# Side-chain replacements in an antibody Fv modelled against a MoaD/ThiS family protein

The site on this MoaD/ThiS family protein from Bacteroidota posed a problem of mixed chemistry. Nonpolar side chains on its strands lay beside polar and charged groups and a glycine-rich C-terminal tail, so a binder had to cover a greasy surface while accommodating the polar atoms around it. No binder described here was made or assayed, and all structures and binding effects were predicted.

Target sequence: MTITVLMFGRIAELTGAQRQTLHDIPDTNRLQQHVTQMYPDMANLTYSIAVNTVMIRENTALTDGDTIALMPPFSGG

Starting Fv: VH: QVQLQQPGAEVVKPGASVRLSCKASGYDFTMYFMNWVKQRPGQGLEWIGNILPAVSLINHNEKFKSKATLTADTSSSTAYMQLSSLTSDDSAVYYCARLDMDEDALDYWGQGTTLTVSS VL: DVQMTQSPASLSVSVGETVTITCRASENINGTLAWYQQKQGKSPQLLVYAASNLAAGVPSRFSGSGSGTQYSLKINSLQSEDFGSYYCQHADQQSLTFGSGTKLEIK

Structure prediction before any mutation:
């Protein structure tokens, strides 16, 4: 099970990548844990998540071929 | 250099539809929200909506949700806005503008397309 | 949902004067405010982002300030090329709102 993660704005600067392919991440809570483990500074950053075309606000299951967008916080720049 | 190219003018009849274009160059088109802004003669700026082409994420001003359809063609780096059921109220200049997500601001603007709805 | 109240609607001033334009948000926008200049017949151009940061190439006679719900654009020693319309703007990831604009005219 493979997903594509797109990282925008200052997230891309912090992680050093605009795009990352991840394997065997079953939901968005696990995605956030994985991202924080790889990039500890992400733990201090509030960001928004979209799965495919939809902004999500709760833990969301992921399936093979999903595209996830990690976007910077919208307030206070 | 970032550029947003728009046709200068469009003339259409009432009741028709029109598709306005915004061709981007000089940056990764898929990774920025493209915004559409309406300005009637002598009036202020009205935000219509935007699209993030990488994931086809679309947001609308509720006022325009049934009027405007936003799409993007990543192979040509072109954003499109289709306006339906045109009336004289739709006669305006329409701008495309790129949003920088870190600045939360429209840092580059197209020249605008002047749409005239005329019989 | 954030509403932007911009004042004044118009202002007649002479070259060399100092001008202040204000923008009030209906709720705390935490400095997420931009200012644009639009000269007649031209596209808007970004002047200030994040309340106080000058965009590239903007003259130092422009300055932005404010926090919370109250924001200002100040133009010191106004030049002839500064006449036109000015707009504030707030954005979040789902919406974008402009102020109603301020027309700056030569006296």
């Amino acid at each position: 099970m493979t997903i594509t993660v797109l990282m925008f704005g200052r997230i891309a600067e912090l992680t050093g990548a605009q795009r990352q392919t991840l394997h065997d991440i079953p939901d968005t809570n696990r995605l956030q844990q994985h991202v924080t483990q790889m990039y500890p500074d992400m733990a201090n950053l509030t960001y928004s998540i979209a799965v495919n075309t939809v902004m999500i606000r709760e833990n969301t299951a992921l399936t093979d071929g999903d595209t996830i967008a990690l976007m910077p916080p919208f307030s206070g720049g | 250099q970032v550029q947003l190219q728009q046709p200068g003018a469009e003339v259409v009849k009432p009741g028709a539809s029109v598709r306005l274009s915004c061709k981007a160059s000089g940056y990764d088109f898929t990774m920025y929200f493209m915004n559409w802004v309406k300005q009637r003669p002598g009036q202020g700026l009205e935000w219509i909506g935007n699209i993030l082409p990488a994931v086809s994420l679309i947001n609308h001003n509720e006022k325009f949700k049934s009027k405007a359809t936003l799409t993007a063609d990543t192979s040509s780096s072109t954003a499109y806005m289709q306006l339906s059921s045109l009336t004289s109220d739709d006669s305006a200049v329409y701008y495309c503008a790129r949003l920088d997500m870190d600045e939360d601001a429209l840092d580059y603007w197209g020249q605008g397309t002047t749409l005239t709805v005329s019989s | 949902d954030v509403q932007m109240t911009q004042s004044p609607a118009s202002l007649s001033v002479s070259v060399g004067e100092t001008v202040t334009i204000t923008c009030r948000a209906s709720e705390n926008i935490n400095g997420t405010l931009a200012w644009y200049q639009q000269k007649q017949g031209k596209s808007p151009q970004l002047l200030v982002y994040a309340a106080s940061n000058l965009a590239a190439g903007v003259p130092s006679r422009f300055s932005g300030s404010g926090s919370g719900t109250q924001y200002s654009l100040k133009i010191n020693s106004l030049q002839s090329e500064d006449f036109g319309s000015y707009y504030c703007q707030h954005a979040d990831q789902q919406s974008l709102t402009f102020g109603s604009g301020t027309k700056l005219e030569i006296k």

Binder residues are marked HC (heavy chain) or LC (light chain), and unmarked residues belong to the target. Numbering is sequential along each chain and follows no antibody scheme.

In the starting model, HC M31 and HC L52 lay against F8, HC F33 and HC L57 against M71, and HC M101 against both. HC D102 formed a salt bridge with R10, and the light chain met S48 and the tail.

## F74 and the methionine patch

The first mutant replaced D with G at HC position 104, in CDR-H3, and ranked higher than the starting design. The aspartate had rested against F74, whereas glycine only grazed it. HC M101 now reached F74, and LC Q94 met M55. Removing a carboxylate from beside the aromatic ring probably eased the cost of burying it and left room for neighbouring side chains. The replacement was kept.

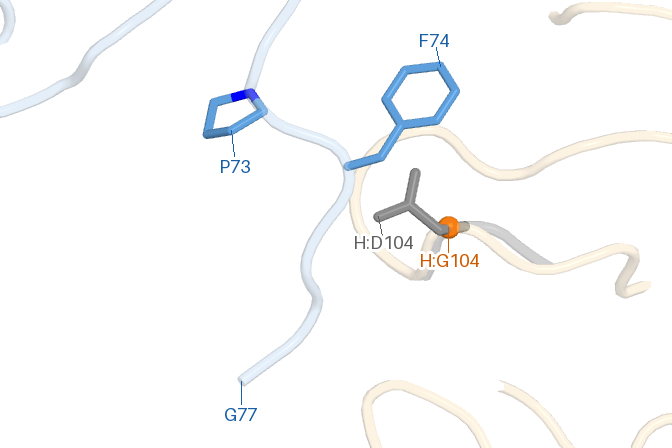
D to G at HC position 104 near P73, F74 and G77, with the old side chain gray, the new one orange and target residues blue. These views use one predicted model apiece and draw its polar contacts as dashes; the text goes by what most predictions agree on, which may be fewer bonds.

Q to Y at LC position 93, in CDR-L3, left the ranking essentially unchanged. Glutamine had contacted S48 and F74, with hydrogen bonds to S48 and the P72 backbone. Tyrosine kept the backbone bond and spread over M55, M71 and P72, but gave up the bond to S48, while HC L57 lost M71. The gains and losses appeared to cancel, and glutamine stayed.

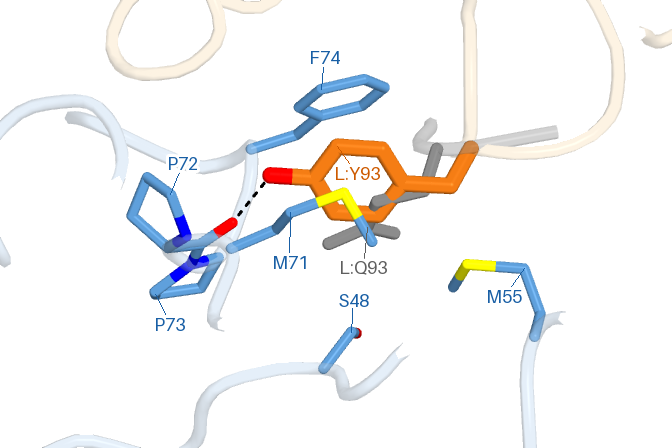
Q to Y at LC position 93, with S48, M55, M71, P72 and F74.

With L to M at HC position 57, in CDR-H2, the Fv was expected to be a stronger binder than the best design so far. Leucine had touched both M55 and M71, and methionine touched only M55. However, HC V55 gained L6 and LC Q93 gained M71, suggesting that the flexible, unbranched side chain let its surroundings settle more closely. This mutant became the best design so far.

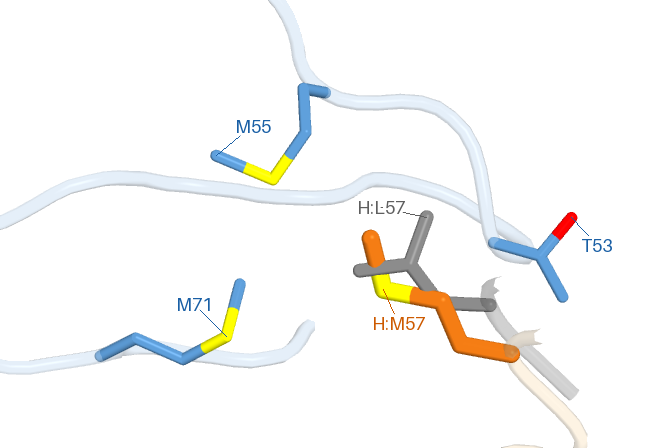
L to M at HC position 57, with T53, M55 and M71.

## The strand face and the base of CDR-H3

Changing L to F at HC position 52, also in CDR-H2, gave a mutant that ranked far lower. Leucine had sat against F8, but with phenylalanine the complex could not be modelled reliably, so no new contacts could be assigned. The larger, rigid ring may not have fitted the available space. Leucine was retained.

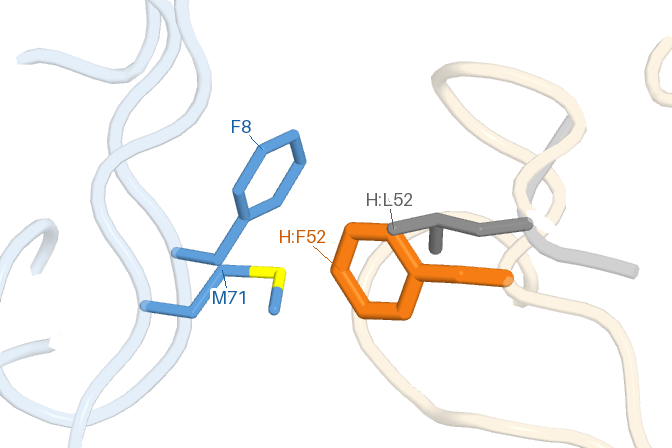
L to F at HC position 52, with F8 and M71.

The next mutant combined L to I at HC position 52, M to T at HC position 57 and N to D at LC position 30, and was predicted to be a much weaker binder. Isoleucine still met F8, threonine added T53 to the M55 contact, and aspartate skimmed G76 where asparagine had had no consistent partner. HC V55 moved from L6 to A69, HC A54 lost F8, and HC M101 lost P72. The β-branched side chains may have shifted CDR-H2, but no single replacement could be blamed, and none was kept.

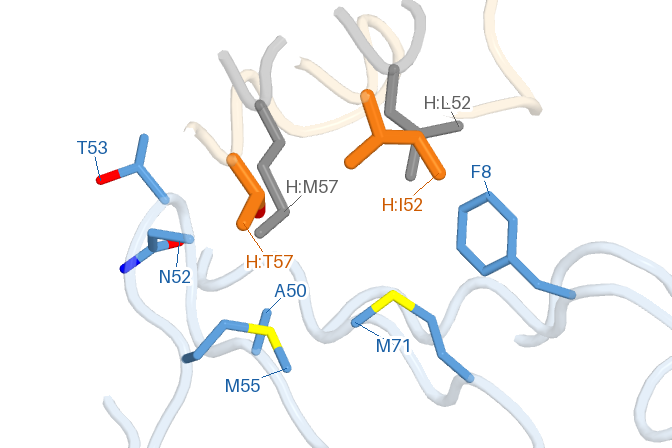
M to T at HC position 57 and L to I at HC position 52, with F8, T53, M55 and M71.

A lower rank followed from L to N at HC position 99, at the base of CDR-H3. Leucine had by then been in contact with F74, which the polar amide scarcely reached. Although LC A50 gained G76, HC F33 lost M71, HC A54 lost F8 and HC V55 lost L6. Nonpolar support for F74 seemed to help seat the wider interface, and the mutant was discarded.

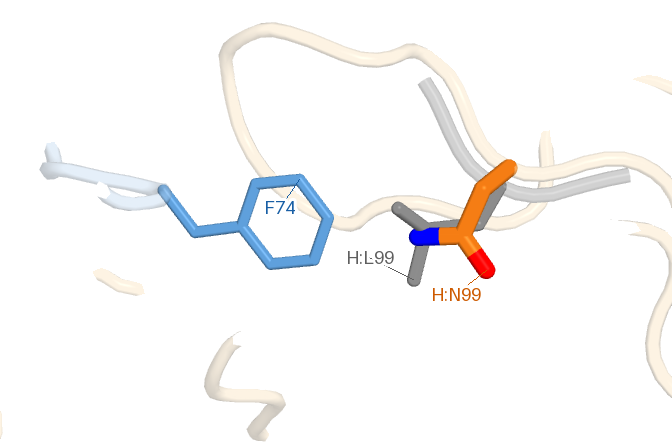
L to N at HC position 99, with F74.

V to I at HC position 55, L to F at HC position 99 and Q to E at LC position 94 together ranked higher. Isoleucine contacted A69 where valine had contacted L6, and phenylalanine took over the F74 contact with an aromatic ring. Glutamate kept the glutamine's contact with M55 and added a salt bridge to R57. Charge pairing and nonpolar fit were both plausible contributors, although their effects were not separated. All three replacements were carried forward.

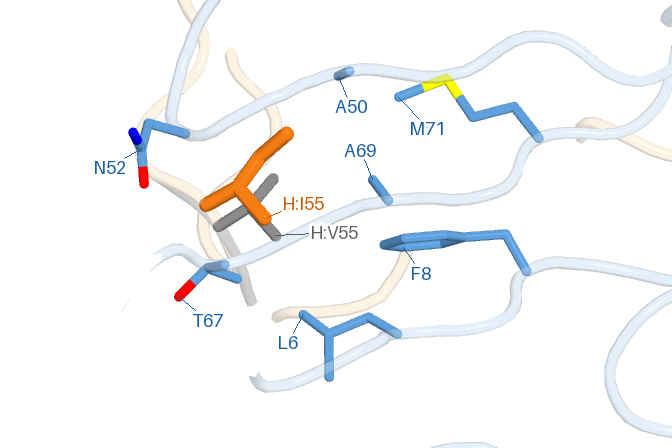
V to I at HC position 55, with L6, F8, T67, A69 and M71.

## The CDR1 loops and the S48 region

No clear change in predicted binding came from combining M to F at HC position 31, N to F at LC position 30 and T to I at LC position 32. HC F31 added L6 to the methionine's contacts with F8 and Q18. LC F30 found no lasting partner where asparagine had brushed S75, and LC I32 met F74 and S75 just as threonine had. The added hydrophobic bulk apparently covered little new surface, and the set was not adopted.

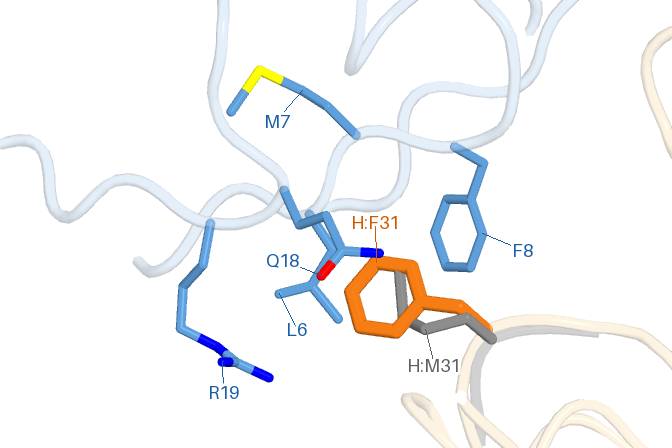
M to F at HC position 31, with L6, F8 and Q18.

Shortening Q to N at LC position 93 produced a weaker predicted binder. Asparagine preserved the hydrogen bond to S48 and the contacts with M55 and F74, but lost M71 and the bond to the P72 backbone. A new contact between LC A50 and G76 did not compensate. Since tyrosine had kept the P72 bond and held its rank, reach seemed to matter more here than the amide itself. Glutamine was kept.

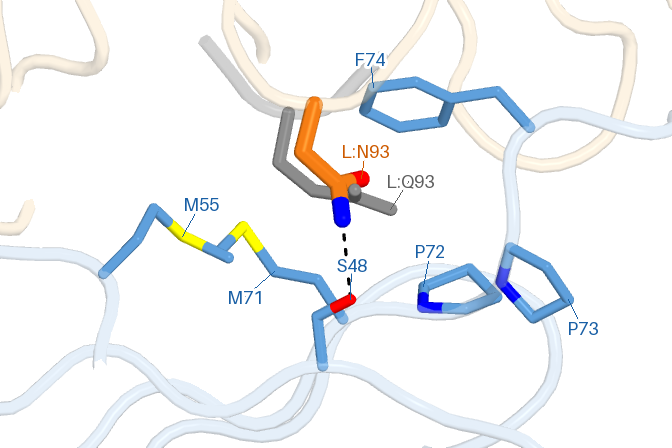
Q to N at LC position 93, with S48, M55, M71, P72 and F74.

## The R10 edge and the C-terminal tail

The mutant carrying F to M at HC position 33, S to Y at HC position 56 and D to F at HC position 102 ranked far lower. Methionine made only slight contact with M71, which phenylalanine had covered, and tyrosine, like serine, hardly reached T53. HC F102 kept G9, R10 and a backbone hydrogen bond with G76, and extended to E13 and G77, but lacked the aspartate's hydrogen bond to the R10 backbone. HC M57 gained M71 as LC Q93 lost it, and HC M101 lost P72. Both the missing hydrogen bond and the thinner cover at HC position 33 may have contributed, and all three replacements were dropped.

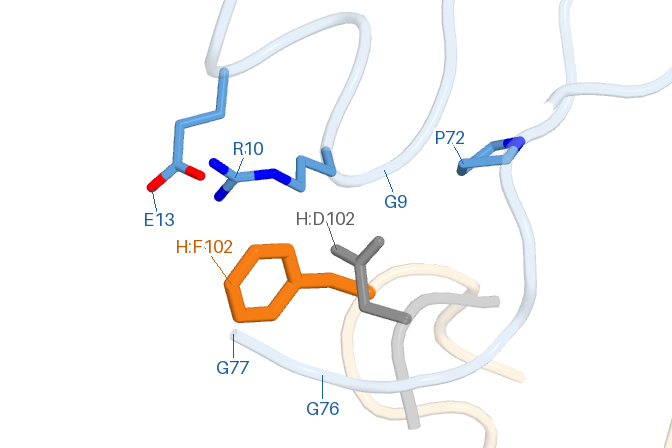
D to F at HC position 102, with G9, R10, E13, G76 and G77.

G to P at HC position 104 was expected to weaken binding. Proline made fuller contact with F74 than glycine had, but HC M101 lost that residue, HC F33 lost M71 and HC I55 lost A69. As with the original aspartate, a side chain here seemed to compete with HC M101 for F74, and proline may also have constrained the loop. Glycine remained.

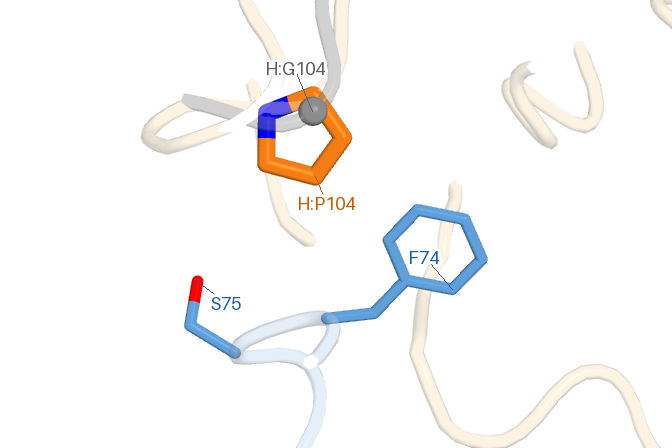
G to P at HC position 104, with F74 and S75.

The ranking held about level with T to N at LC position 32, in CDR-L1. Both residues lay against F74 and S75, as isoleucine had, suggesting that this position tolerated modest side chains of either polarity. Threonine stayed in place.

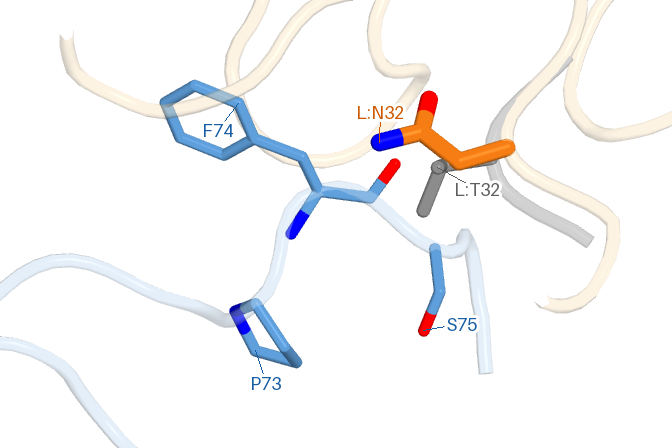
T to N at LC position 32, with P73, F74 and S75.

## The margins of CDR-H2 and CDR-H3

S to T at HC position 56 made no appreciable difference to the rank. Each side chain only brushed T53, so the extra methyl group probably had little to cover. HC I55 lost A69 without evident cost, and the replacement was not taken up.

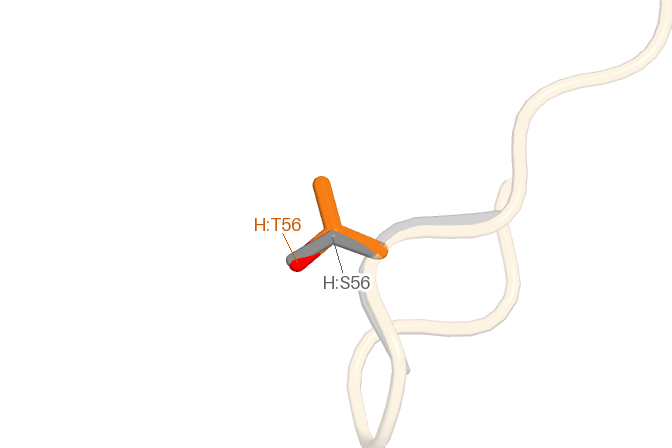
S to T at HC position 56, with no target residue close enough to be drawn.

A much weaker binder was predicted for D to Y at HC position 102. Tyrosine touched G9 and G77 but lost R10, along with the aspartate's hydrogen bonds to the backbones of R10 and G76. HC M101 lost P72, and HC I55 shifted from A69 to T67. R10 lay in a helix, and a short carboxylate is well suited to accepting a hydrogen bond from an exposed backbone NH, a role that neither aromatic residue tried here appeared to fill. Aspartate was retained.

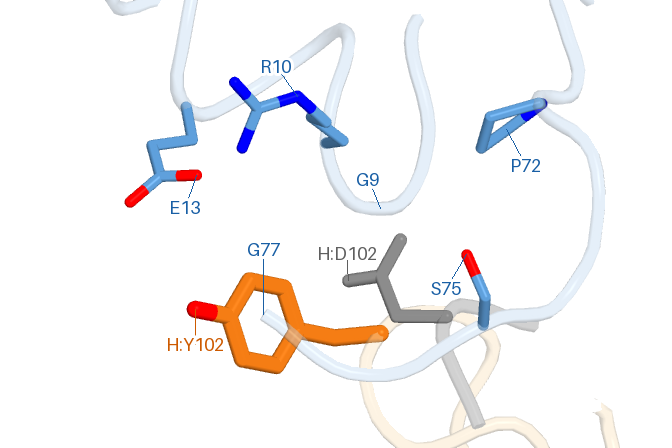
D to Y at HC position 102, with G9, R10, E13, P72 and G77.

A to L at HC position 54 ranked about the same as the best design so far. Leucine rested on L6 and F8, which alanine had only skimmed. HC I55 exchanged A69 for T53, and HC M57 gained T53 and M71. The contacts did not explain why this fuller coverage brought no benefit, and alanine stayed.

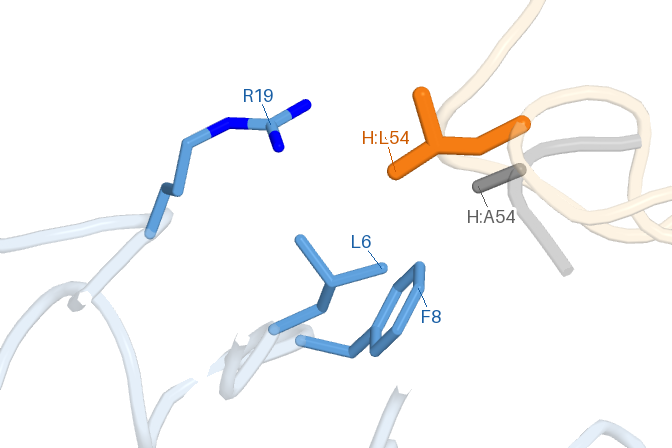
A to L at HC position 54, with L6, F8 and R19.

Combining M to I at HC position 31, F to M at HC position 99 and G to L at HC position 104 lowered the rank sharply. Isoleucine kept F8 but lost Q18, methionine failed to hold the phenylalanine's contact with F74, and leucine reached F74 no better than glycine. LC D92 came against F74, while HC M101 lost both P72 and F74 and HC I55 lost A69. Disruption around F74 was a likely cause, though it could not be assigned to one replacement. None was retained.

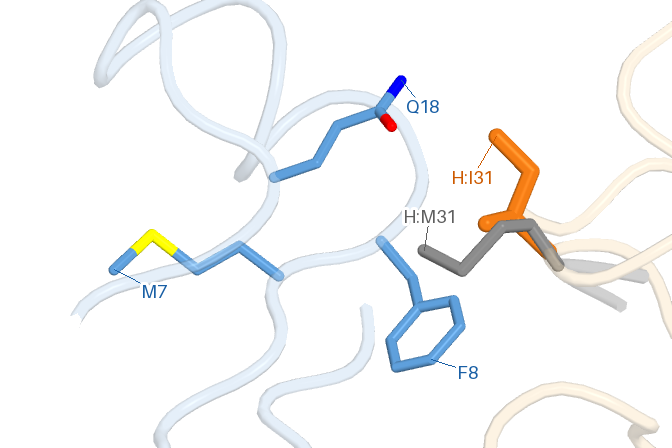
M to I at HC position 31, with M7, F8 and Q18.

## The resulting interface

The best design overall carried L to M at position 57, V to I at position 55, L to F at position 99 and D to G at position 104 in the HC, with Q to E at position 94 in the LC. It ranked far higher than the starting design, and its interface was modelled with confidence.

Final Fv: VH: QVQLQQPGAEVVKPGASVRLSCKASGYDFTMYFMNWVKQRPGQGLEWIGNILPAISMINHNEKFKSKATLTADTSSSTAYMQLSSLTSDDSAVYYCARFDMDEGALDYWGQGTTLTVSS VL: DVQMTQSPASLSVSVGETVTITCRASENINGTLAWYQQKQGKSPQLLVYAASNLAAGVPSRFSGSGSGTQYSLKINSLQSEDFGSYYCQHADQESLTFGSGTKLEIK

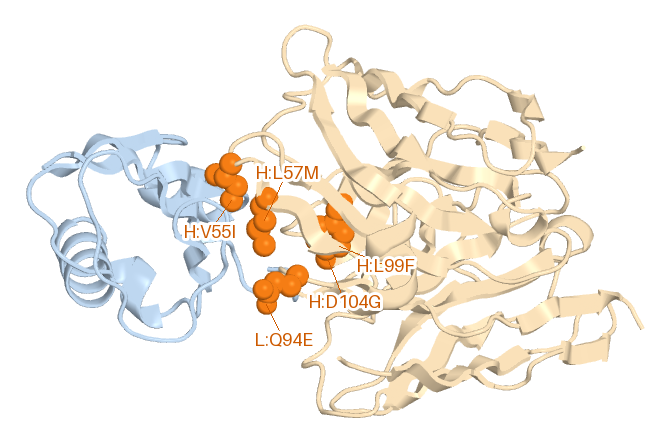
The final complex, with the target pale blue, the binder pale orange and side chains that differ from the start shown as orange spheres.

The predictions favored fitted nonpolar cover over F8, M55, M71 and F74. Leucine at HC position 52 met F8, methionine at HC position 57 met M55, and phenylalanines at HC positions 33 and 99 met M71 and F74, respectively. HC M101 spanned F8, M71, P72 and F74, with glycine at HC position 104 apparently leaving it room. Its P72 contact was absent from every sharply lower-ranked mutant whose contacts could be assigned.

At the polar border, the predictions favored aspartate at HC position 102 for the R10 backbone and a side chain at LC position 93 long enough to hydrogen-bond to the P72 backbone. Glutamate at LC position 94 suited R57, although it appeared only in combination. Extra bulk at HC positions 54 and 56 or in CDR-L1 showed no computed advantage. The changes to avoid, on these predictions, were an aromatic ring at HC position 52 or 102, a small polar residue at HC position 99, a shorter side chain at LC position 93, and charge, rigidity or probably bulk at HC position 104.